Minibinder design against a pyridoxamine 5'-phosphate oxidase family protein

The target is a pyridoxamine 5'-phosphate oxidase family protein from Nitrososphaerota, or possibly one domain of it. Its site combines helices bearing hydrophobic and charged side chains with neighbouring strands and loops.

Target sequence: MIQYLIDSDIPIRLACLSTSDWPAVVSLWYVYRGEKFYCATQNTAKIVKYLRCSPKCGFEIAGDRFPYRGIRGYGKASILKDKGEDILRLLVQKYFKGKETSRLYKLLLSEKHLQDEVAIEVAPVSMFEWDYKERMSDSV

Starting minibinder, 67 residues: NEEEEEEEKEELLEEMREIMEEHGMGEQFEKAEDALRKISDIDLLVKAFSILMFDPDSVDDFVASLQ

Here is the predicted structure of the unmutated complex.
């Protein structure tokens, strides 16, 4: 059900309240584990500040090509300072496959970089799958 | 020395471009490239790249905060 989205290069889009009270939508790379979404970024990123101030967020993972399908919901975000390294390692395994000896890979996993890395944990409160494929098939 | 650091920085920028192009983010790298080149500290450059790669909407604000 959700597995095909997890295996794809489709980012999660988070909708949250910015510190200026405008809604913000950001795209993040993620891993899905233990029925939660995990992202990693630097502690100084704006999204970290926003979610610390207002942890309720909406989310969507959706392809932009026909047939249109995805996962949509809302939940609560937590900033996990002690999980940044673990989540970043999972992300770089996916995106740096075959490049584990590169200088960039090593610098991303260096102590200086990792000391400021945090994880964003999104725990779904409500989540559903939508698929326009069946609706479009019915109209044939 | 400065020549070695500049050469290392150019090599890192090339690696960053290649990774982002492999994942369909080449235009995002091109948009951010001038800002990344303003960063002389390698550790801050890697931090900016991490934001660009994994949280791309935050990169411009991060780079501006270094000014």
């Amino acid at each position: 059900m959700i597995q095909y989205l997890i295996d794809s290069d489709i980012p999660i889009r988070l909708a949250c309240l910015s510190t200026s009270d405008w809604p913000a939508v950001v795209s993040l790379w993620y891993v899905y584990r233990g029925e939660k979404f995990y992202c990693a970024t630097q502690n100084t990123a704006k999204i970290v500040k926003y979610l610390r101030c207002s942890p309720k967020c909406g989310f969507e993972i959706a392809g932009d090509r026909f047939p249109y399908r995805g996962i949509r919901g809302y939940g609560k975000a937590s900033i996990l300072k002690d999980k940044g390294e673990d989540i970043l390692r999972l992300l770089v395994q996916k995106y740096f496959k075959g490049k584990e000896t590169s200088r960039l890979y090593k610098l991303l996993l260096s102590e200086k970089h990792l000391q400021d890395e945090v994880a964003i944990e999104v725990a779904p409160v409500s989540m559903f799958e939508w698929d326009y494929k069946e609706r479009m098939s019915d109209s044939v | 020395n400065e020549e070695e650091e500049e050469e290392e920085k150019e090599e890192l920028l090339e690696e960053m471009r290649e990774i982002m192009e492999e994942h369909g983010m080449g235009e995002q790298f091109e948009k951010a490239e001038d800002a990344l080149r303003k960063i002389s500290d390698i550790d801050l450059l890697v931090k900016a790249f991490s934001i660009l790669m994994f949280d791309p909407d935050s990169v411009d604000d991060f780079v501006a905060s270094l000014q």

In the starting design, which serves as the first lead, binder helix 1 lies against target residues Tyr95, Phe96, Lys99, Arg103, Leu104 and Leu107. Binder helix 3 runs from the target's Lys112 and His113 towards its Trp29. All structures and binding effects here are inferred by computation, not observed.

1. The predicted interface of V46Y is far worse than that of the current lead. Binder Val46, on helix 3, nestles among target Leu107, Leu108 and His113. The mutant cannot be placed reliably on the target, which suggests that this space is too small for a tyrosine ring.

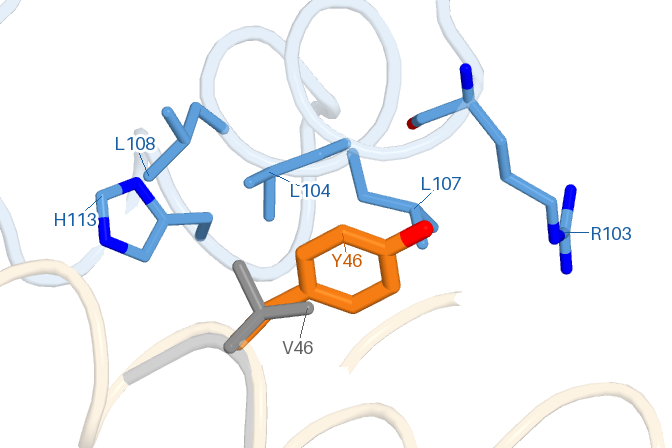
V46Y laid onto the earlier pose, with the old side chain gray, the new one orange, and target Arg103, Leu104, Leu107, Leu108 and His113 blue. Throughout, dashed lines are the polar contacts of just the one model drawn; the discussion ignores those that don't recur across predictions.

2. With E15Y+D61N, the modelled complex seems far more loosely bound. Binder Glu15 rests on target Leu104 and hydrogen-bonds to its backbone, while binder Asp61 forms a salt bridge with target Lys46. The mutant yields no dependable pose. Removing both carboxylates probably costs these polar links, but neither edit can be blamed alone.

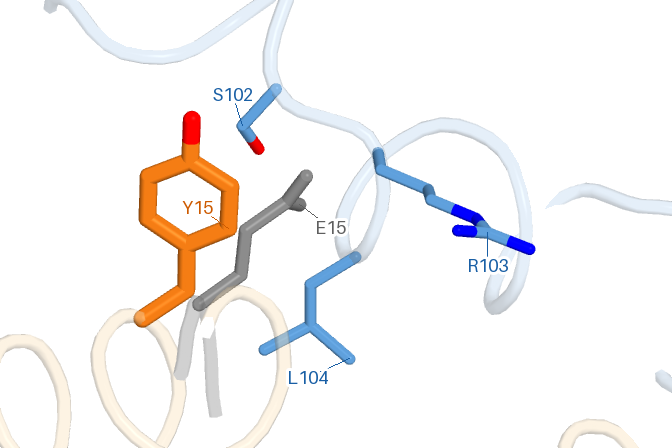
E15Y beside target Ser102, Arg103 and Leu104.

3. I19F+H23L is predicted to reduce affinity relative to the current lead. Binder Phe19 keeps the isoleucine's contacts with target Phe96 and Lys99 and adds Trp29. Binder Leu23 only grazes that tryptophan and loses the histidine's hydrogen bonds to target Asp9 and the Tyr95 backbone. The added packing may not repay those losses, though the two edits are not separated.

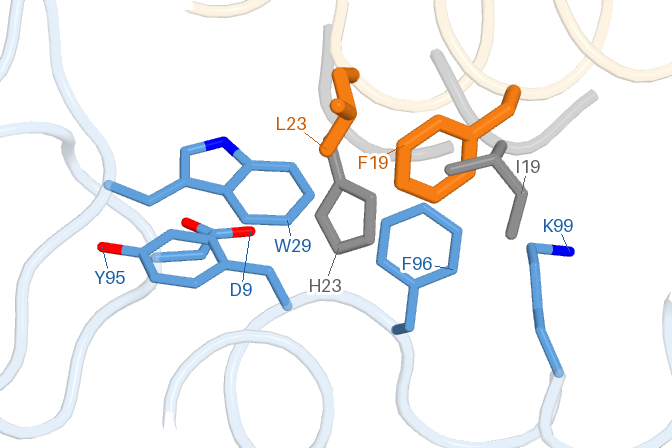
I19F+H23L with target Asp9, Trp29, Tyr95, Phe96 and Lys99.

4. Mutant I19F+A48G gives a large predicted loss of affinity. Binder Ala48 has no lasting contact with the target, and the mutant has no reliable pose to inspect. Glycine could destabilize helix 3, and the phenylalanine shared with the previous mutant could also contribute.

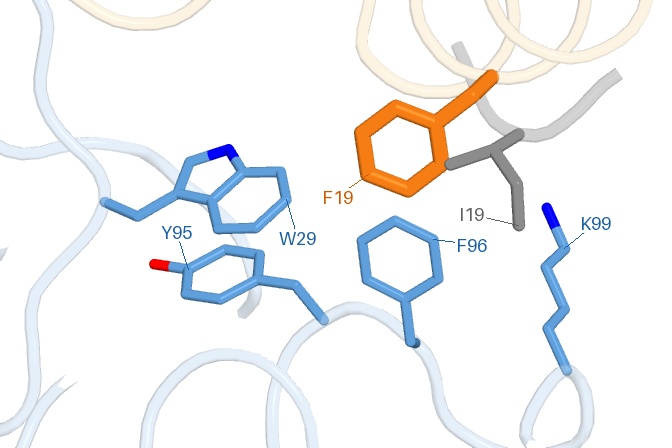
I19F among target Trp29, Tyr95, Phe96 and Lys99.

5. Swapping in E8K+S50R is expected to make a stronger binder. Binder Arg50 keeps the serine's hydrogen bond to target His113, and adds packing against target Leu108, a hydrogen bond to the Ala40 backbone and a salt bridge with Glu117. Binder Lys8 trades the glutamate's salt bridge with target Arg103 for a backbone hydrogen bond. The arginine's reach and charge plausibly help, although the edits arrive together. Both are carried forward in the current lead.

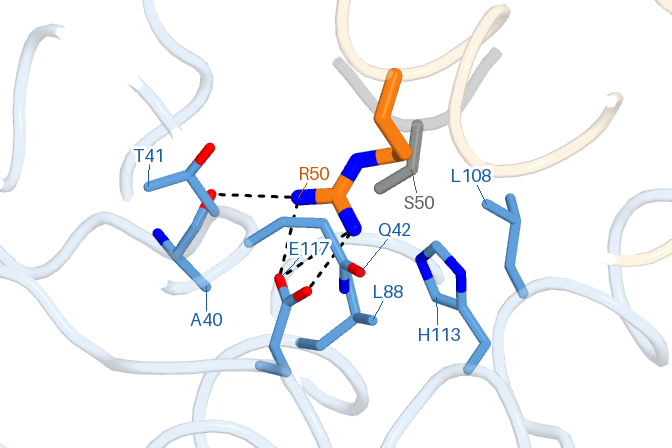
S50R with target Ala40, Leu108, His113, Glu117 and their neighbours.

6. The computed interface of L12R is far poorer than the current lead's. Binder Leu12 lies against target Leu104 and Leu107, whereas arginine retains only Leu107. Binder Lys8 and Glu15 also each lose a contact with target Arg103, perhaps because the long, positive side chain crowds or repels it.

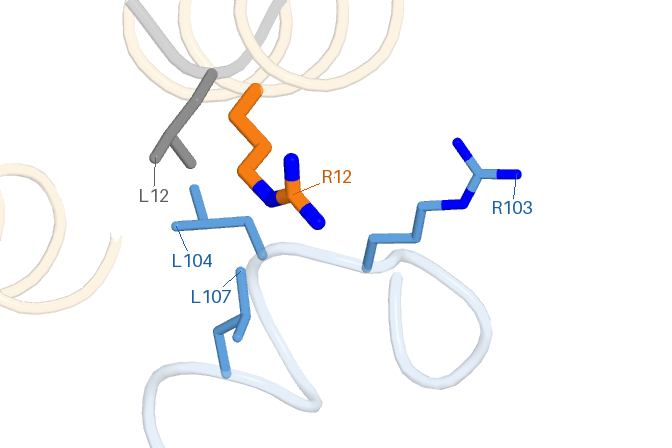
L12R facing target Arg103, Leu104 and Leu107.

7. With H23F, the modelled complex seems about as tightly bound. In the current lead, binder His23 touches target Asp9 and Tyr95; phenylalanine touches Trp29 and Tyr95 instead. One ring appears to stand in for the other, and the edit is not kept.

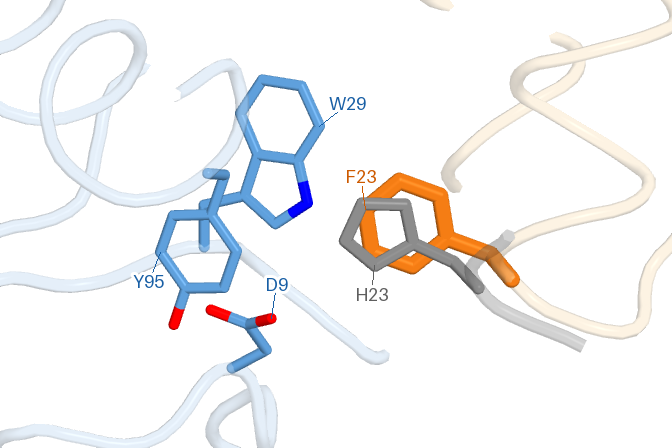
H23F near target Asp9, Trp29 and Tyr95.

8. M16L is predicted to reduce affinity sharply. Both side chains at binder position 16 contact target Leu104, while target Lys46 exchanges a hydrogen bond with binder Ser58 for a salt bridge with binder Asp61. These contacts do not explain so large a drop.

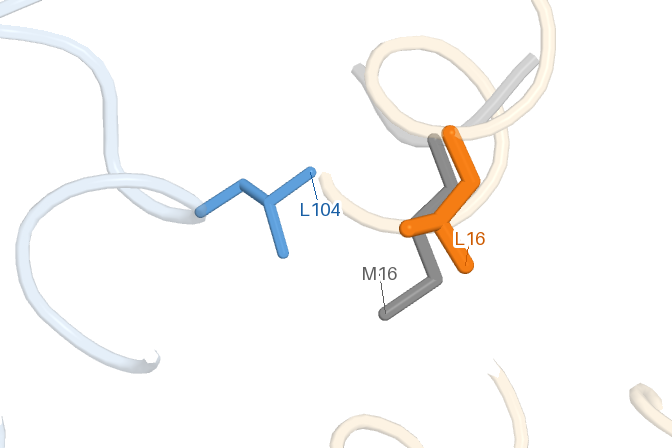
M16L against target Leu104.

9. Mutant F49V shows a large loss in predicted affinity. Binder Phe49 reaches from helix 3 to target Leu104, but valine makes no consistent target contact. Binder Lys47 and Ser58 also lose hydrogen bonds to target Gln42 and Lys46, respectively. Valine is probably too short to fill the ring's place.

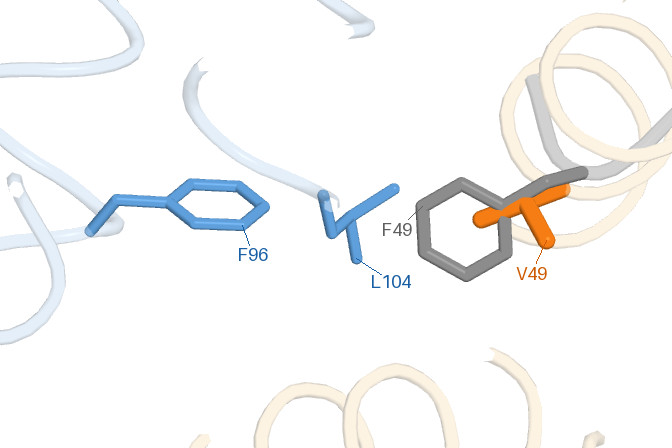
F49V with target Phe96 and Leu104.

10. Swapping in E22K+V46Q is expected to leave a much weaker binder. The charge reversal at binder position 22 moves its salt bridge from target Lys99 to Asp9. Binder Gln46 keeps the valine's contact with target Leu107 but loses His113. A longer, polar side chain may fit poorly here, though either edit could be responsible.

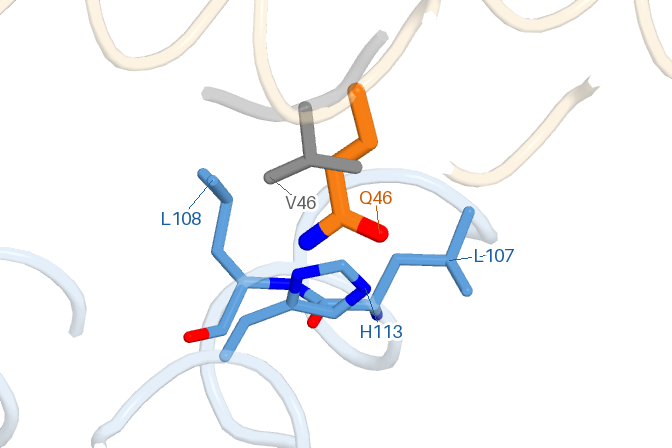
V46Q beside target Leu107, Leu108 and His113.

11. The predicted interface of R50V is worse than that of the current lead. Binder Val50 touches target Leu88 but gives up the arginine's links to target Ala40, Leu108, His113 and Glu117. This single edit supports a real contribution from the arginine, whose polar bonds a short hydrocarbon cannot supply.

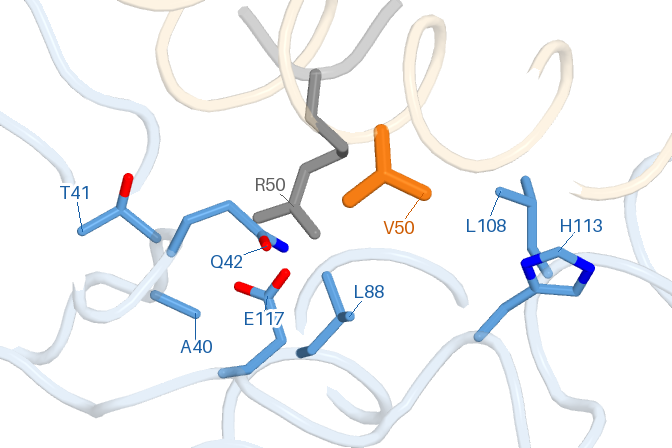
R50V among target residues including Ala40, Leu88, Leu108, His113 and Glu117.

12. With K47Y+S58A, the computed complex seems much more loosely bound. Binder Lys47 hydrogen-bonds to target Gln42 and pairs with the charge of Asp116, while tyrosine merely leans on Gln42. Binder Ala58 lacks the serine's hydrogen bond to target Lys46, and binder Arg50 loses its hydrogen bond to target His113. The combined polar losses probably account for the result.

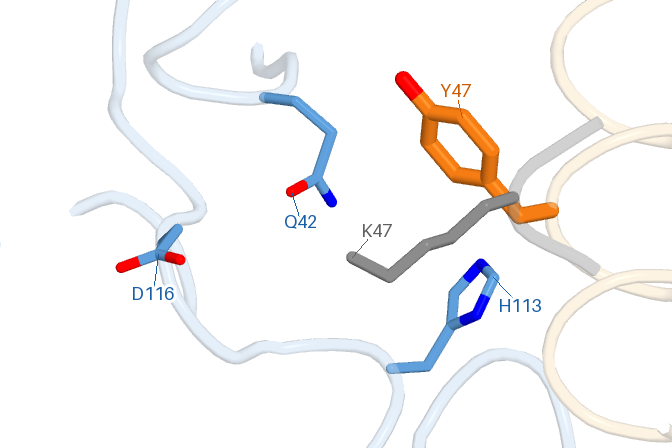
K47Y with target Gln42, His113 and Asp116.

13. F54E is predicted to enhance affinity over the current lead. Binder Phe54 rests on target Leu28 and Trp29. Glutamate keeps the Leu28 contact, hydrogen-bonds to target Thr41 and makes a backbone-to-backbone hydrogen bond with target Ser27. Binder Asp55 also gains contact with target Val26. These strands seem to reward hydrogen bonding over aromatic bulk, and F54E joins the current lead.

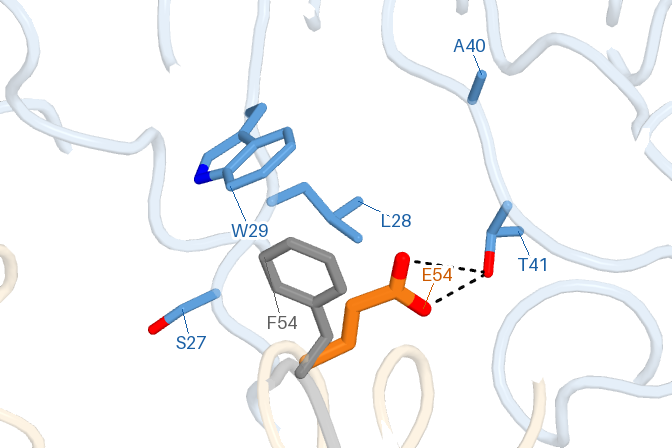
F54E alongside target Ser27, Leu28, Trp29, Ala40 and Thr41.

14. Mutant I19H brings a predicted gain in affinity. Binder His19 stays on target Phe96 but drops the isoleucine's contact with Lys99. Elsewhere, binder His23 hydrogen-bonds to target Asp9, and binder Val46 and Phe49 meet target Leu108 and Phe96, respectively. The benefit may therefore come from better seating of other residues. I19H is carried forward.

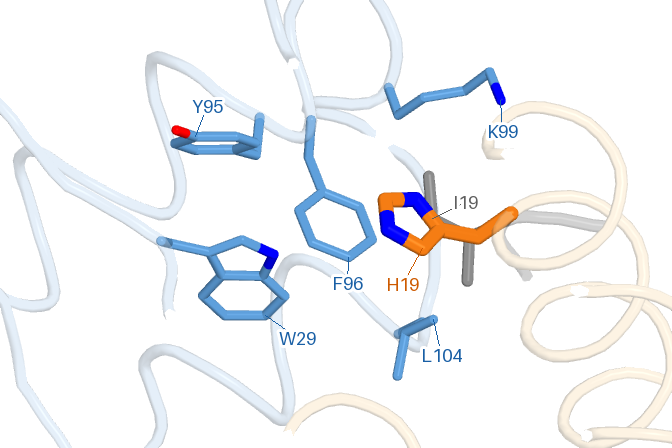
I19H with target Trp29, Tyr95, Phe96, Lys99 and Leu104.

15. Swapping in F49M is expected to weaken binding. Binder Phe49 now sits against target Phe96 and Leu104, whereas methionine only brushes Leu104. Binder Met16 loses its contact with that leucine too. Together with F49V, this suggests that hydrophobicity is not enough and that the ring's size and shape matter.

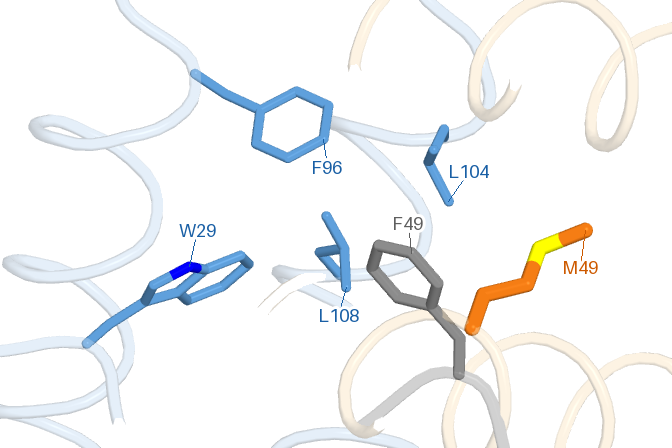
F49M among target Trp29, Phe96, Leu104 and Leu108.

16. The modelled interface of R50A+E54F is far worse than the current lead's. Binder Ala50 hardly reaches target Leu108 and makes none of the arginine's polar bonds. The binder shifts, and its Phe54 settles among target Trp29, Leu88, Leu91, Val92 and Tyr95, with a backbone hydrogen bond to Trp29. This hydrophobic packing apparently cannot replace the polar links lost at both positions.

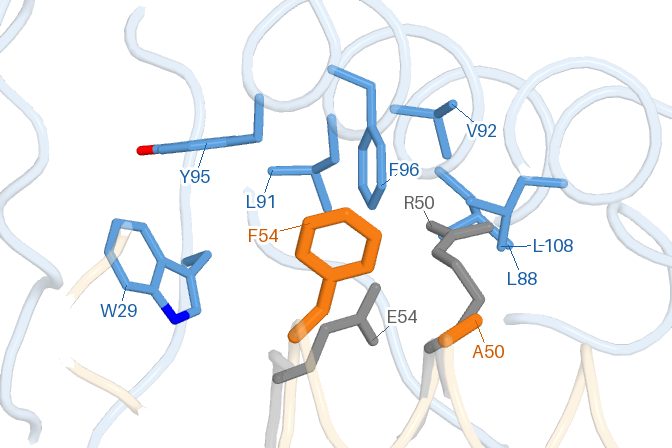
R50A+E54F, with the old binder laid onto the new pose, near target Trp29, Leu88, Leu91, Val92, Tyr95, Phe96 and Leu108.

17. E54F alone is predicted to reduce affinity. Binder Phe54 lies along target Ser27, Leu28 and Trp29 but lacks the glutamate's hydrogen bonds to Ser27 and Thr41, consistent with mutant 13. The drop is smaller than in mutant 16, implying that R50A adds a cost of its own there.

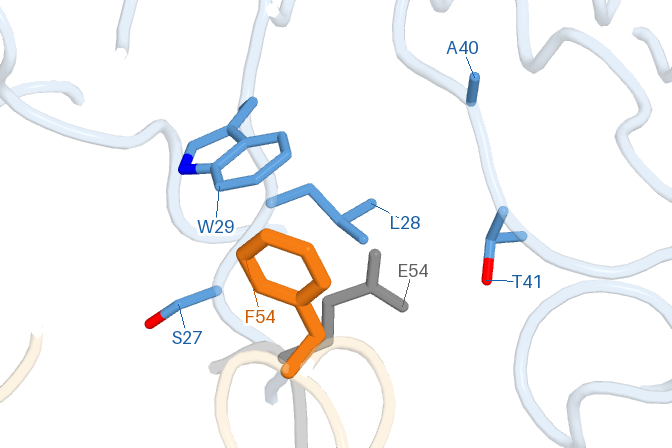
E54F beside target Ser27, Leu28, Trp29, Ala40 and Thr41.

18. Mutant L12S is roughly at parity with the current lead in predicted affinity. Binder Ser12 gives up the leucine's packing on target Leu104 and Leu107, only skimming Arg103 and Leu107. A new salt bridge from binder Glu11 to target Arg103 may compensate. The L12R penalty thus seems to reflect arginine's bulk or charge more than the missing leucine. L12S is not kept.

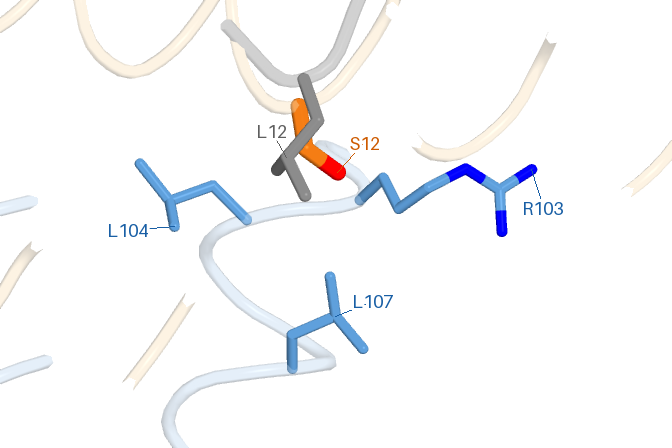
L12S facing target Arg103, Leu104 and Leu107.

19. Swapping in D55N is expected to leave a weaker binder. This binder loop residue moves from target Val26 to Ser27. Although some contacts appear elsewhere, binder Glu15 loses its hold on target Arg103, and binder Lys47 its hydrogen bond to target Gln42. The aspartate has no salt bridge to lose, so the local contacts offer no clear explanation.

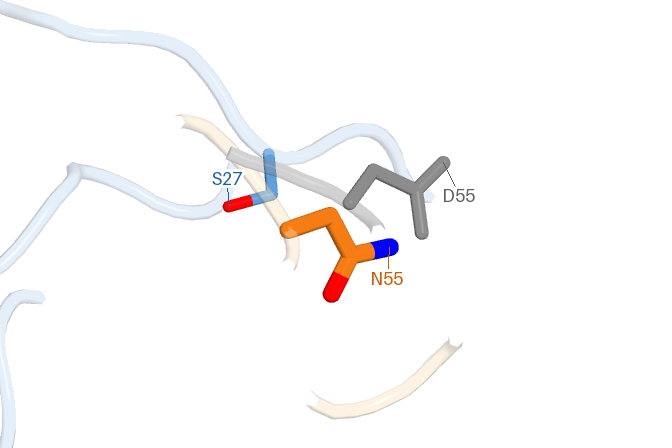
D55N near target Ser27, with the old binder laid onto the new pose.

The best design overall is mutant 14, which carries E8K+I19H+S50R+F54E. It is predicted to bind far better than the starting design, and its interface is modelled with confidence.

Final sequence: NEEEEEEKKEELLEEMREHMEEHGMGEQFEKAEDALRKISDIDLLVKAFRILMEDPDSVDDFVASLQ

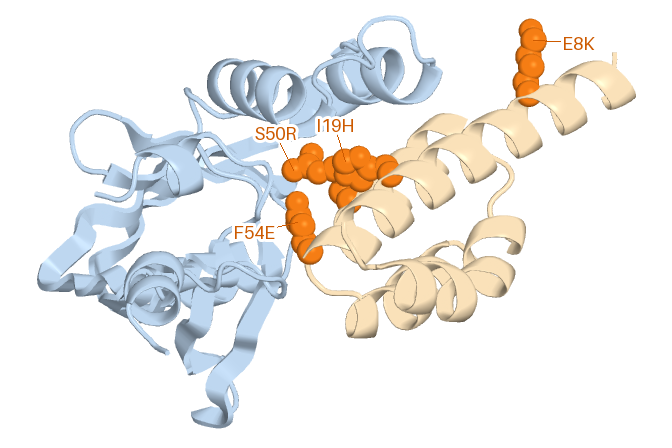
The whole final complex, with the target pale blue, the binder pale orange and the side chains that differ from the start as orange spheres.

The predictions favor a binder that fits closely against target Phe96, Leu104, Leu107 and Leu108 and makes polar bonds around that patch. On the binder, the packing is best served by an aromatic Phe49, a compact Val46 and Met16, for which even leucine is a poor substitute. Histidine is preferred to isoleucine at binder position 19. Binder position 12 tolerates serine, and position 23 tolerates phenylalanine, at least before I19H is added.

The favored polar anchors are a long, positive binder Arg50, reaching target Ala40, His113 and Glu117, and binder Glu54, bonding to target Ser27 and Thr41, with aspartate kept at binder position 55. Binder Glu15, Glu22, Lys47 and Ser58 also look worth keeping, although they, like Val46 in mutant 10, are changed in paired edits that leave their separate roles uncertain. On the binder, the predictions argue against arginine at 12, tyrosine at 46, losing the ring at 49, and trading the polar anchors at 50 and 54 for hydrophobic side chains.